# A nanobody against an NYN domain, edit by edit

The target is an NYN domain-containing protein from Actinomycetota, and the binder is a nanobody of 116 residues. The effects described here all rest on a score that a structure prediction model gives the interface; like the structures, they are computed, not measured.

Target sequence: MRRVRVYVDGFNLYHGMKAQFGRAFHWLDLEALGRTLLRPGQRLDLVRYFTARVREHDAGRRRQVTYLEALHAFCALVETQEGRFQQKTCRCFACQATWTTYEEKETDVNLAVALVEDAALDRFDIALIVSADSDLCPAIRAVRRIRPGSKIIAIFPPKRHSDELKRTADAVYWLGRDKLRQSQLPPEVITPSGIKLTRPSYWG

Starting design: QVQLQESGGGLVQPGGSLRLSCAASGDVSTILKMGWYRQSPGKQRELVATITIYGVTNHVYSVKGRFTISRENAKNAWYLQMNSLKPEDTGVYYCHARAEKGKFSWGQGTQVTVSS

Co-folded model of the target and the binder:
């Protein structure tokens, strides 16, 4: 069987889903989603989820923490790697008003490094990259140099695409409603320690 | 449902070694990830190490380099080789199996005591 690893750009996927479907599908079982993307003769070995902890407000952070815990409690083949956000103060030139925003840091770098490292260590035959971020193209080219027999497939989140990724990957697939709908975590997830985790009401 | 049976626990001096074994029966073809947890008195059960059916391992920092998880698919068994044991490794060790859709099973636990 061909070995498949899935690399998920968490915020790219989140914002794509939000843009097309609002909050309906964020309680996402990434392992189930990965399985829906496989063809006959392929096996899902690992899903690597790249994200950063949200610091925008307490409610958003609590929802993210609940989701990550539920994901790890429910899924056997999902690993998370977290980057960090950097706080950024923005200023309007015209009116001198200021506000605080947060920029994601290191998530795309962590994904790129993991992909190339896994290729160098012969850890997959097929990589599925869930992202439309063209900044990942150098990593894809590096994989192709290191492991020319491997196949790299770009999986574009809803309302997201990249012409450069389309040209660079071996194939592309657009992620739609049906796969997202069928790949939801149960409303309640029980951790191994017996703690009950509930889908945030804000998410659907 | 998967049933799990641990063995190999006991009393050992600091610096010593033990090998824990877990044997699985029942719906063993559904298992995706196997592991070991431990529980010290008065504390929550904590992860020690895991291995997937595809050989991907994870060890918590406190045991890295000292403990090694492994599996033997033909026997539906997995093992925890524990070297350089310390008193803080004392506790009840539980084997754990994770299947699809969040299903899991626990063993009954085996006592490991590290003391002079």
């Amino acid at each position: 069987m061909r070995r498949v690893r899935v690399y998920v750009d968490g915020f790219n996927l989140y914002h794509g889903m939000k843009a097309q479907f609002g909050r309906a599908f964020h309680w996402l079982d990434l392992e189930a989603l990965g399985r829906t993307l496989l063809r006959p003769g392929q096996r899902l070995d690992l899903v690597r989820y790249f994200t950063a902890r949200v610091r925008e407000h307490d409610a958003g952070r609590r929802r993210q923490v609940t989701y990550l815990e539920a994901l790890h409690a429910f899924c056997a083949l999902v690993e998370t790697q977290e980057g960090r956000f950097q706080q950024k103060t923005c200023r309007c030139f015209a009116c001198q008003a200021t506000w605080t925003t947060y920029e994601e840091k290191e998530t795309d770098v962590n994904l790129a490094v993991a992909l190339v490292e896994d290729a160098a260590l012969d850890r997959f035959d097929i990589a599925l990259i869930v992202s439309a971020d063209s900044d990942l193209c150098p990593a894809i080219r590096a994989v192709r140099r290191i492991r020319p027999g491997s196949k790299i497939i770009a999986i574009f989140p809803p309302k997201r695409h990249s012409d450069e990724l389309k040209r660079t990957a071996d194939a592309v697939y657009w992620l739609g409603r049906d796969k997202l709908r069928q790949s939801q975590l149960p409303p309640e997830v029980i951790t191994p320690s017996g703690i009950k985790l509930t889908r945030p009401s804000y998410w659907g | 449902q998967v049933q799990l049976q641990e063995s190999g626990g006991g009393l050992v001096q600091p610096g010593g070694s033990l090998r824990l074994s877990c044997a699985a029966s029942g719906d063993v073809s559904t298992i995706l990830k196997m592991g070991w947890y431990r529980q010290s008195p008065g504390k929550q059960r904590e992860l020690v190490a895991t291995i997937t059916i595809y050989g991907v391992t994870n060890h918590v920092y406190s045991v890295k380099g000292r403990f090694t998880i492994s599996r033997e698919n033909a026997k539906n068994a997995w093992y925890l080789q524990m070297n350089s044991l310390k008193p803080e490794d004392t506790g009840v060790y539980y084997c754990h199996a994770r299947a699809e859709k969040g299903k899991f099973s626990w063993g009954q636990g085996t006592q490991v005591t590290v003391s002079s």

Residues are numbered sequentially along each chain, not by an antibody scheme.

In the starting model, the binder's three CDRs share the work. In CDR1, L32 and K33 lie against the target's A76, and K33 also hydrogen-bonds to that residue's backbone. In CDR2, T52 touches the target's L77, while Y54 covers R43 and D45. In CDR3, R98 hydrogen-bonds to the backbone of A73 and rests on A76, and G102 pairs backbone to backbone with F74. H96, F104 and the framework residue W106 gather around P192. F104 also reaches T191, and W106 hydrogen-bonds to the backbone of P192. This design is the first baseline.

## K101F

What happens when K101, in CDR3, becomes phenylalanine? The modelled interaction gets much weaker, and the baseline stays. K101 only grazes the target's F74, and with F101 the model no longer places the binder reliably. So slight a contact doesn't explain so large a drop.

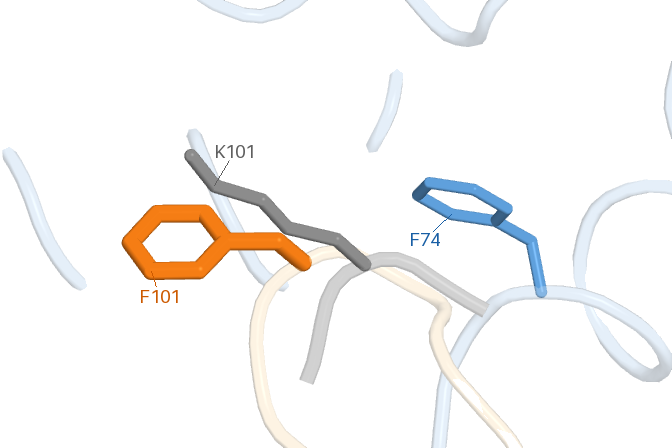
Close-up of K101F, with the old side chain gray, the new one orange and the target's F74 blue. Each close-up shows one of several predicted models, with close polar atoms joined by dashes; the description keeps to bonds found in a majority of the models.

## T52I, R98F and K101I

Can three nonpolar side chains go in together, T52I in CDR2 with R98F and K101I in CDR3? This candidate is predicted to destabilize the complex strongly, so none of the edits is kept. The baseline's T52 sits on L77, R98 bonds to the backbone of A73, and K101 skims F74; the candidate has no trustworthy pose. Phenylalanine's nonpolar side chain can't replace R98's hydrogen bond, which may contribute, but the three effects can't be separated.

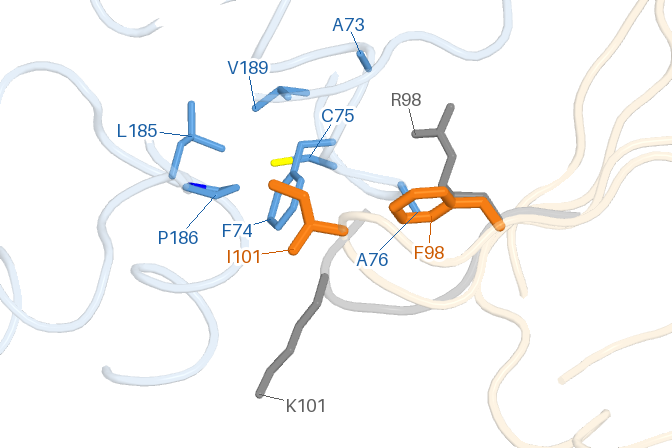
Close-up of R98F and K101I, laid onto the earlier design's pose, with the target's A73, F74, C75, A76, L185, P186 and V189.

## F104L

Does F104, in CDR3, need its aromatic ring, or will leucine do? F104L underperforms the baseline by a wide margin in silico and is dropped. F104 lies on the target's T191 and P192, and the model can't settle on a pose for L104. Leucine is smaller and lacks the flat ring, so it probably covers this patch less well.

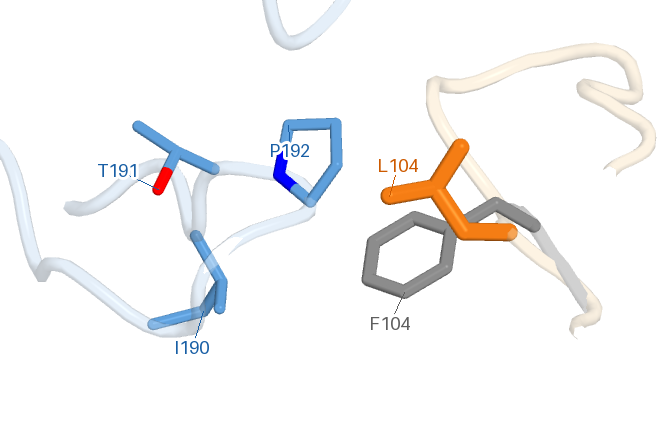
Close-up of F104L, laid onto the earlier design's pose, with the target's I190, T191 and P192.

## L32F, Y54D and E100A

How does the interface take one edit in each CDR: L32F, Y54D and E100A? The combination is predicted to be highly deleterious, and the baseline is unchanged. L32 had rested on A76 and Y54 on R43 and D45, while E100 had no steady partner. The prediction gives no dependable pose for the new side chains, and nothing here shows which edit does the harm.

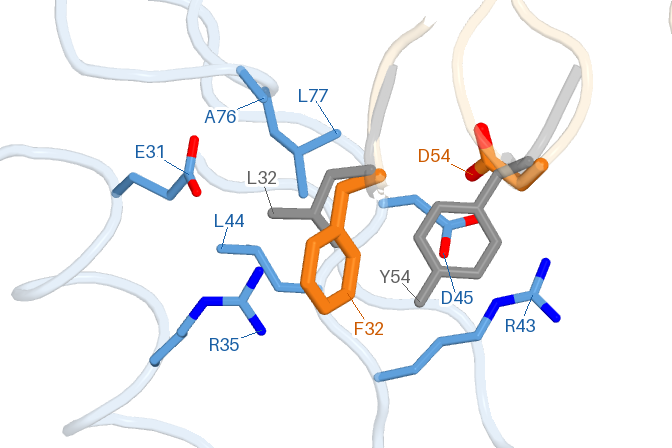
Close-up of Y54D and L32F, laid onto the earlier design's pose, with the target's E31, R35, R43, L44, D45, A76 and L77.

## L32Q, K33A and R98I

What if L32Q and K33A in CDR1 are joined by R98I in CDR3? The modelled interaction is far weaker than the baseline's, and all three edits are set aside. In the baseline, these residues meet around the target's A73 and A76, and the candidate's binding pose is uncertain. K33A and R98I both remove side chains that hydrogen-bond to the target's backbone, a likely part of the loss, though the edits remain entangled.

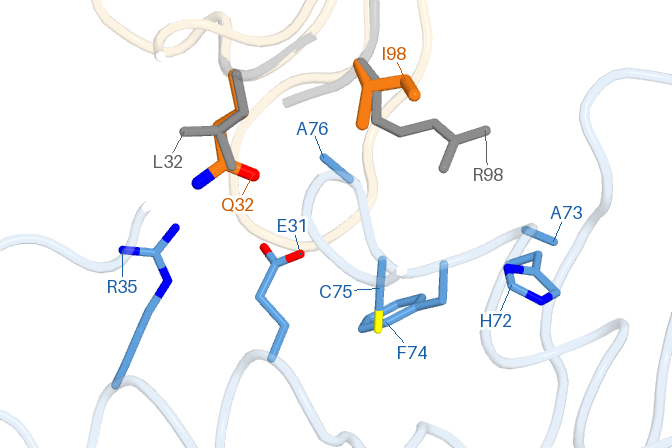
Close-up of R98I and L32Q, laid onto the earlier design's pose, with the target's E31, R35, H72, A73, F74, C75 and A76.

## H96Y, R98W and G102L

Can CDR3 carry three larger or more hydrophobic residues, H96Y, R98W and G102L? In silico, this candidate falls far behind the baseline, which stays in place. H96 had touched P192, R98 had held the backbone of A73, and G102 had paired with the backbone of F74. None of these contacts can be read with confidence in the candidate. Added bulk at G102 may disturb that pairing, but the trial doesn't isolate it.

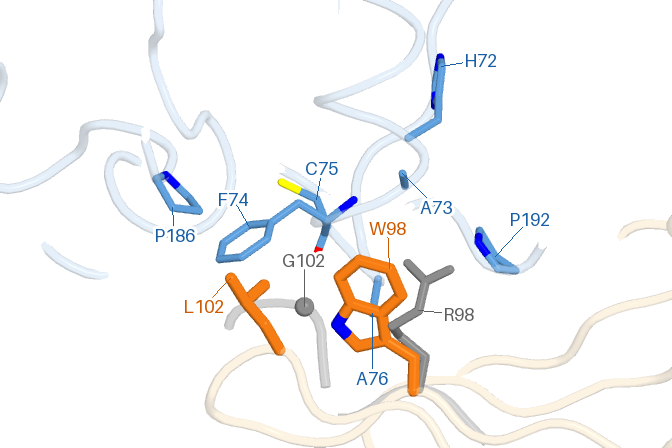
Close-up of R98W and G102L, laid onto the earlier design's pose, with the target's H72, A73, F74, C75, A76, P186 and P192.

## E100Y

Does it matter if E100, in CDR3, becomes tyrosine? The edit is predicted to be neutral, so the baseline is kept. E100 has no steady contact with the target, and Y100 only brushes R35. Little is lost and little gained, which probably explains the flat result.

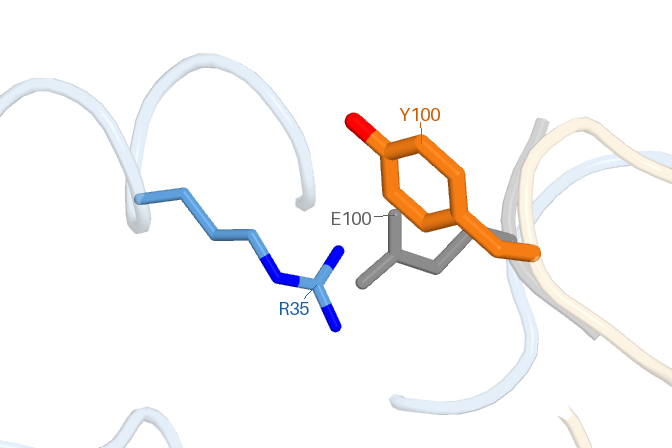
Close-up of E100Y, with the target's R35.

## Y54R

Could arginine replace Y54 in CDR2? Y54R is predicted to destabilize the complex severely, and the baseline holds. Y54 rests on the target's R43 and D45, whereas the pose with R54 is unreliable. A likely problem is the new positive charge close to R43, which is also positive.

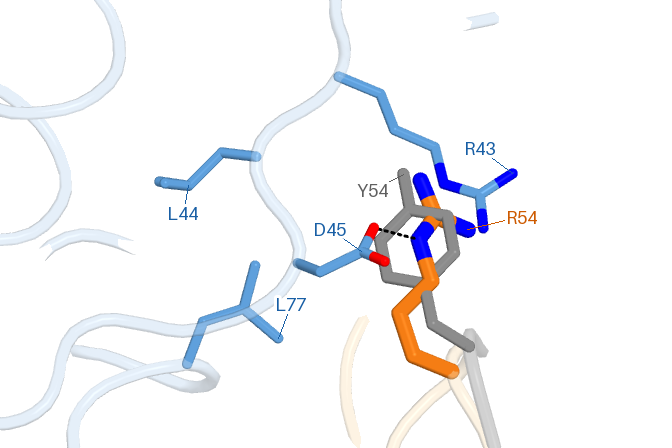
Close-up of Y54R, with the target's R43, L44, D45 and L77.

## Y54D, V56N and R98K

What do Y54D and V56N in CDR2 do alongside R98K in CDR3? Together they outperform the baseline in silico, and all three carry forward. D54 forms a salt bridge with the target's R5, though it also sits near the like-charged D45. V56 had merely skimmed R5 and E79; N56 hydrogen-bonds to E79. K98 bonds to the backbone of H72, A73 and C75, where R98 had reached only A73.

Elsewhere, L32 gains L77 and E100 gains R35, while W106 loses its hydrogen bond to P192. The added polar contacts may account for the gain, but the edits can't be credited separately.

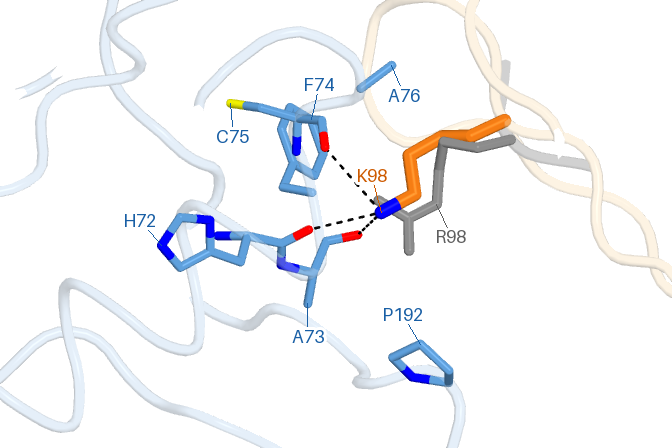
Close-up of R98K, with the target's H72, A73, F74, C75, A76 and P192.

## L32I

Is isoleucine, a close relative of leucine, acceptable at L32 in CDR1? The modelled interaction becomes much weaker, and L32 stays in the baseline. Both side chains lie against the target's A76 and L77, so the listed contacts don't explain the result.

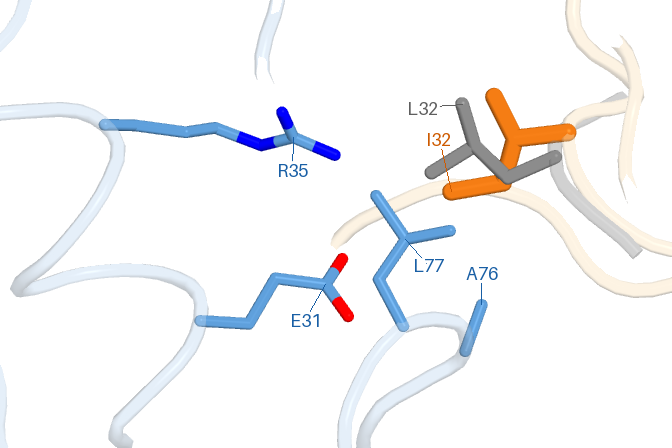
Close-up of L32I, with the target's E31, R35, A76 and L77.

## L32E

And if L32 becomes glutamate? L32E is predicted to be strongly deleterious, leaving the baseline as it was. The contacts with A76 and L77 give way to a pose the model can't support. A negative charge is probably a poor match for these two nonpolar residues.

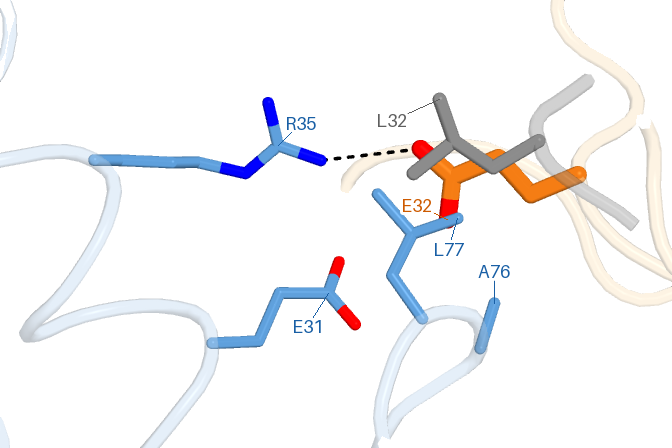
Close-up of L32E, with the target's E31, R35, A76 and L77.

## D54Y

With N56 and K98 in place, what does returning D54 to tyrosine do? D54Y is predicted to stabilize the complex, and it joins the baseline. The salt bridge with R5 goes, but Y54 covers R43, D45 and L77. N56 now also touches L46, and F104 regains T191 and P192, while L32 loses L77 and E100 loses R35. Removing a negative charge from beside D45 may well help.

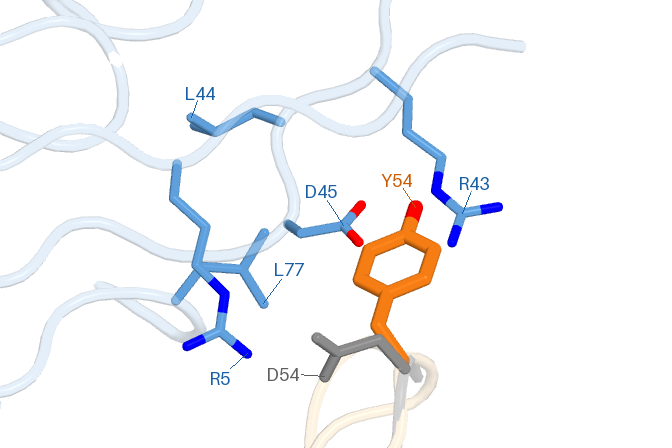
Close-up of D54Y, with the target's R5, R43, L44, D45 and L77.

## Y54G

How much does the Y54 side chain contribute now? Y54G is predicted to be neutral, so the baseline keeps its tyrosine. G54 makes only faint contact with R43 and D45. L32 reaches L77, I53 reaches R43 and E100 reaches R35, but F104 loses T191 and P192, and W106 loses its packing on P192. The gains may roughly offset the losses.

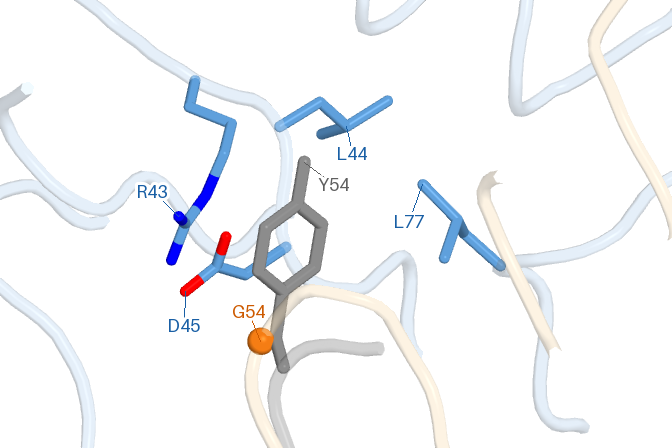
Close-up of Y54G, with the target's R43, L44, D45 and L77.

## G102V

Can G102, in CDR3, take on a small branched side chain? G102V does far worse than the baseline in silico and is rejected. The backbone pairing with F74 disappears, V102 rests on F74 instead, and the whole pose shifts. N56 trades E79 for R5, and K98 loses the backbones of H72 and C75. The added bulk probably keeps the loop from its earlier position.

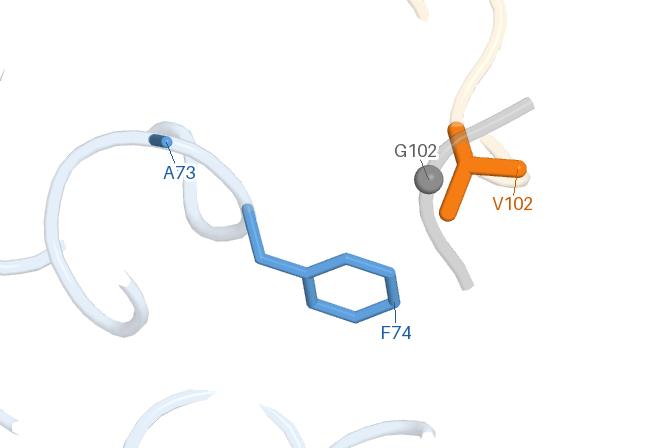
Close-up of G102V, with the target's A73 and F74.

## K98Q

Is the positive charge at K98, in CDR3, needed? K98Q is predicted to be beneficial, and Q98 enters the baseline. It hydrogen-bonds only to the backbone of A73, without lysine's bonds to H72 and C75, and still rests on A76. The contact list alone doesn't explain the gain; an uncharged side chain may simply be less costly to bury.

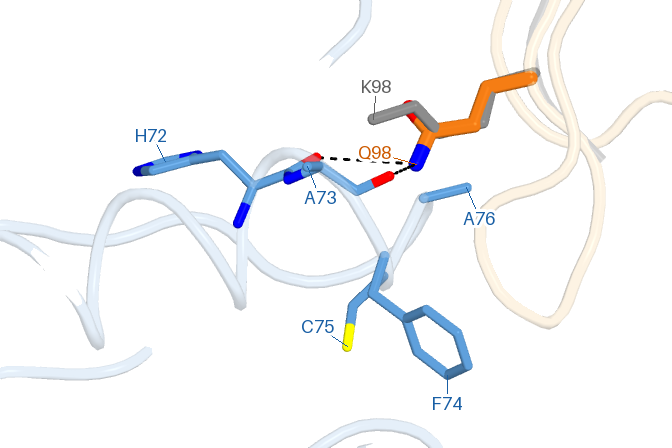
Close-up of K98Q, with the target's H72, A73, F74, C75 and A76.

## G102I

Does isoleucine fare any differently from valine at G102? It too is predicted to destabilize the complex badly, and the baseline keeps its glycine. I102 lies on F74, the backbone pairing is gone, and F104 loses T191. Side-chain bulk is again the likely obstacle.

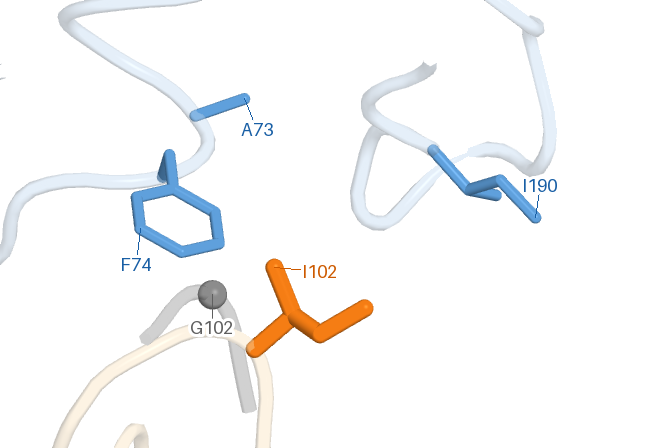
Close-up of G102I, with the target's A73, F74 and I190.

## The best design

The overall best is the starting design with two lasting changes, V56N and R98Q; position 54 is tyrosine again. Its modelled interaction is far stronger than the start's.

Final design: QVQLQESGGGLVQPGGSLRLSCAASGDVSTILKMGWYRQSPGKQRELVATITIYGNTNHVYSVKGRFTISRENAKNAWYLQMNSLKPEDTGVYYCHAQAEKGKFSWGQGTQVTVSS

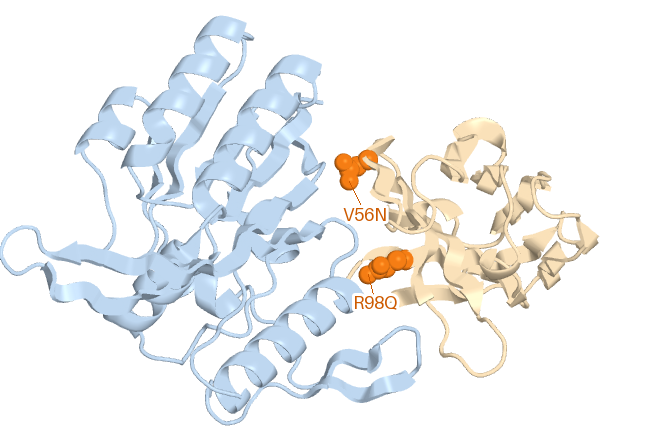
The whole final complex, with the target pale blue, the binder pale orange and the side chains that differ from the start shown as orange spheres.

## What this target wants from a binder

The predictions favor leucine at position 32, against the target's A76: isoleucine and glutamate each do much worse alone. At 98 they favor a polar side chain that hydrogen-bonds to the backbone of A73, with glutamine ahead of lysine. Nonpolar replacements there appear only in failed combinations, so the case against them is weaker.

Position 102 should stay glycine, keeping its backbone pairing with F74; valine and isoleucine both fail. F104 suits T191 and P192 better than leucine does. Asparagine at 56 bonds to E79 and belongs to the best design, but it was never tested alone.

At 54, near R43 and D45, tyrosine beats aspartate in the later baseline, glycine matches it there, and arginine is poor in the starting design. Position 100 tolerates tyrosine in the starting design, though E100 forms a salt bridge with R35 in the final model. K101 is best left alone, even though its contacts don't show why phenylalanine fails.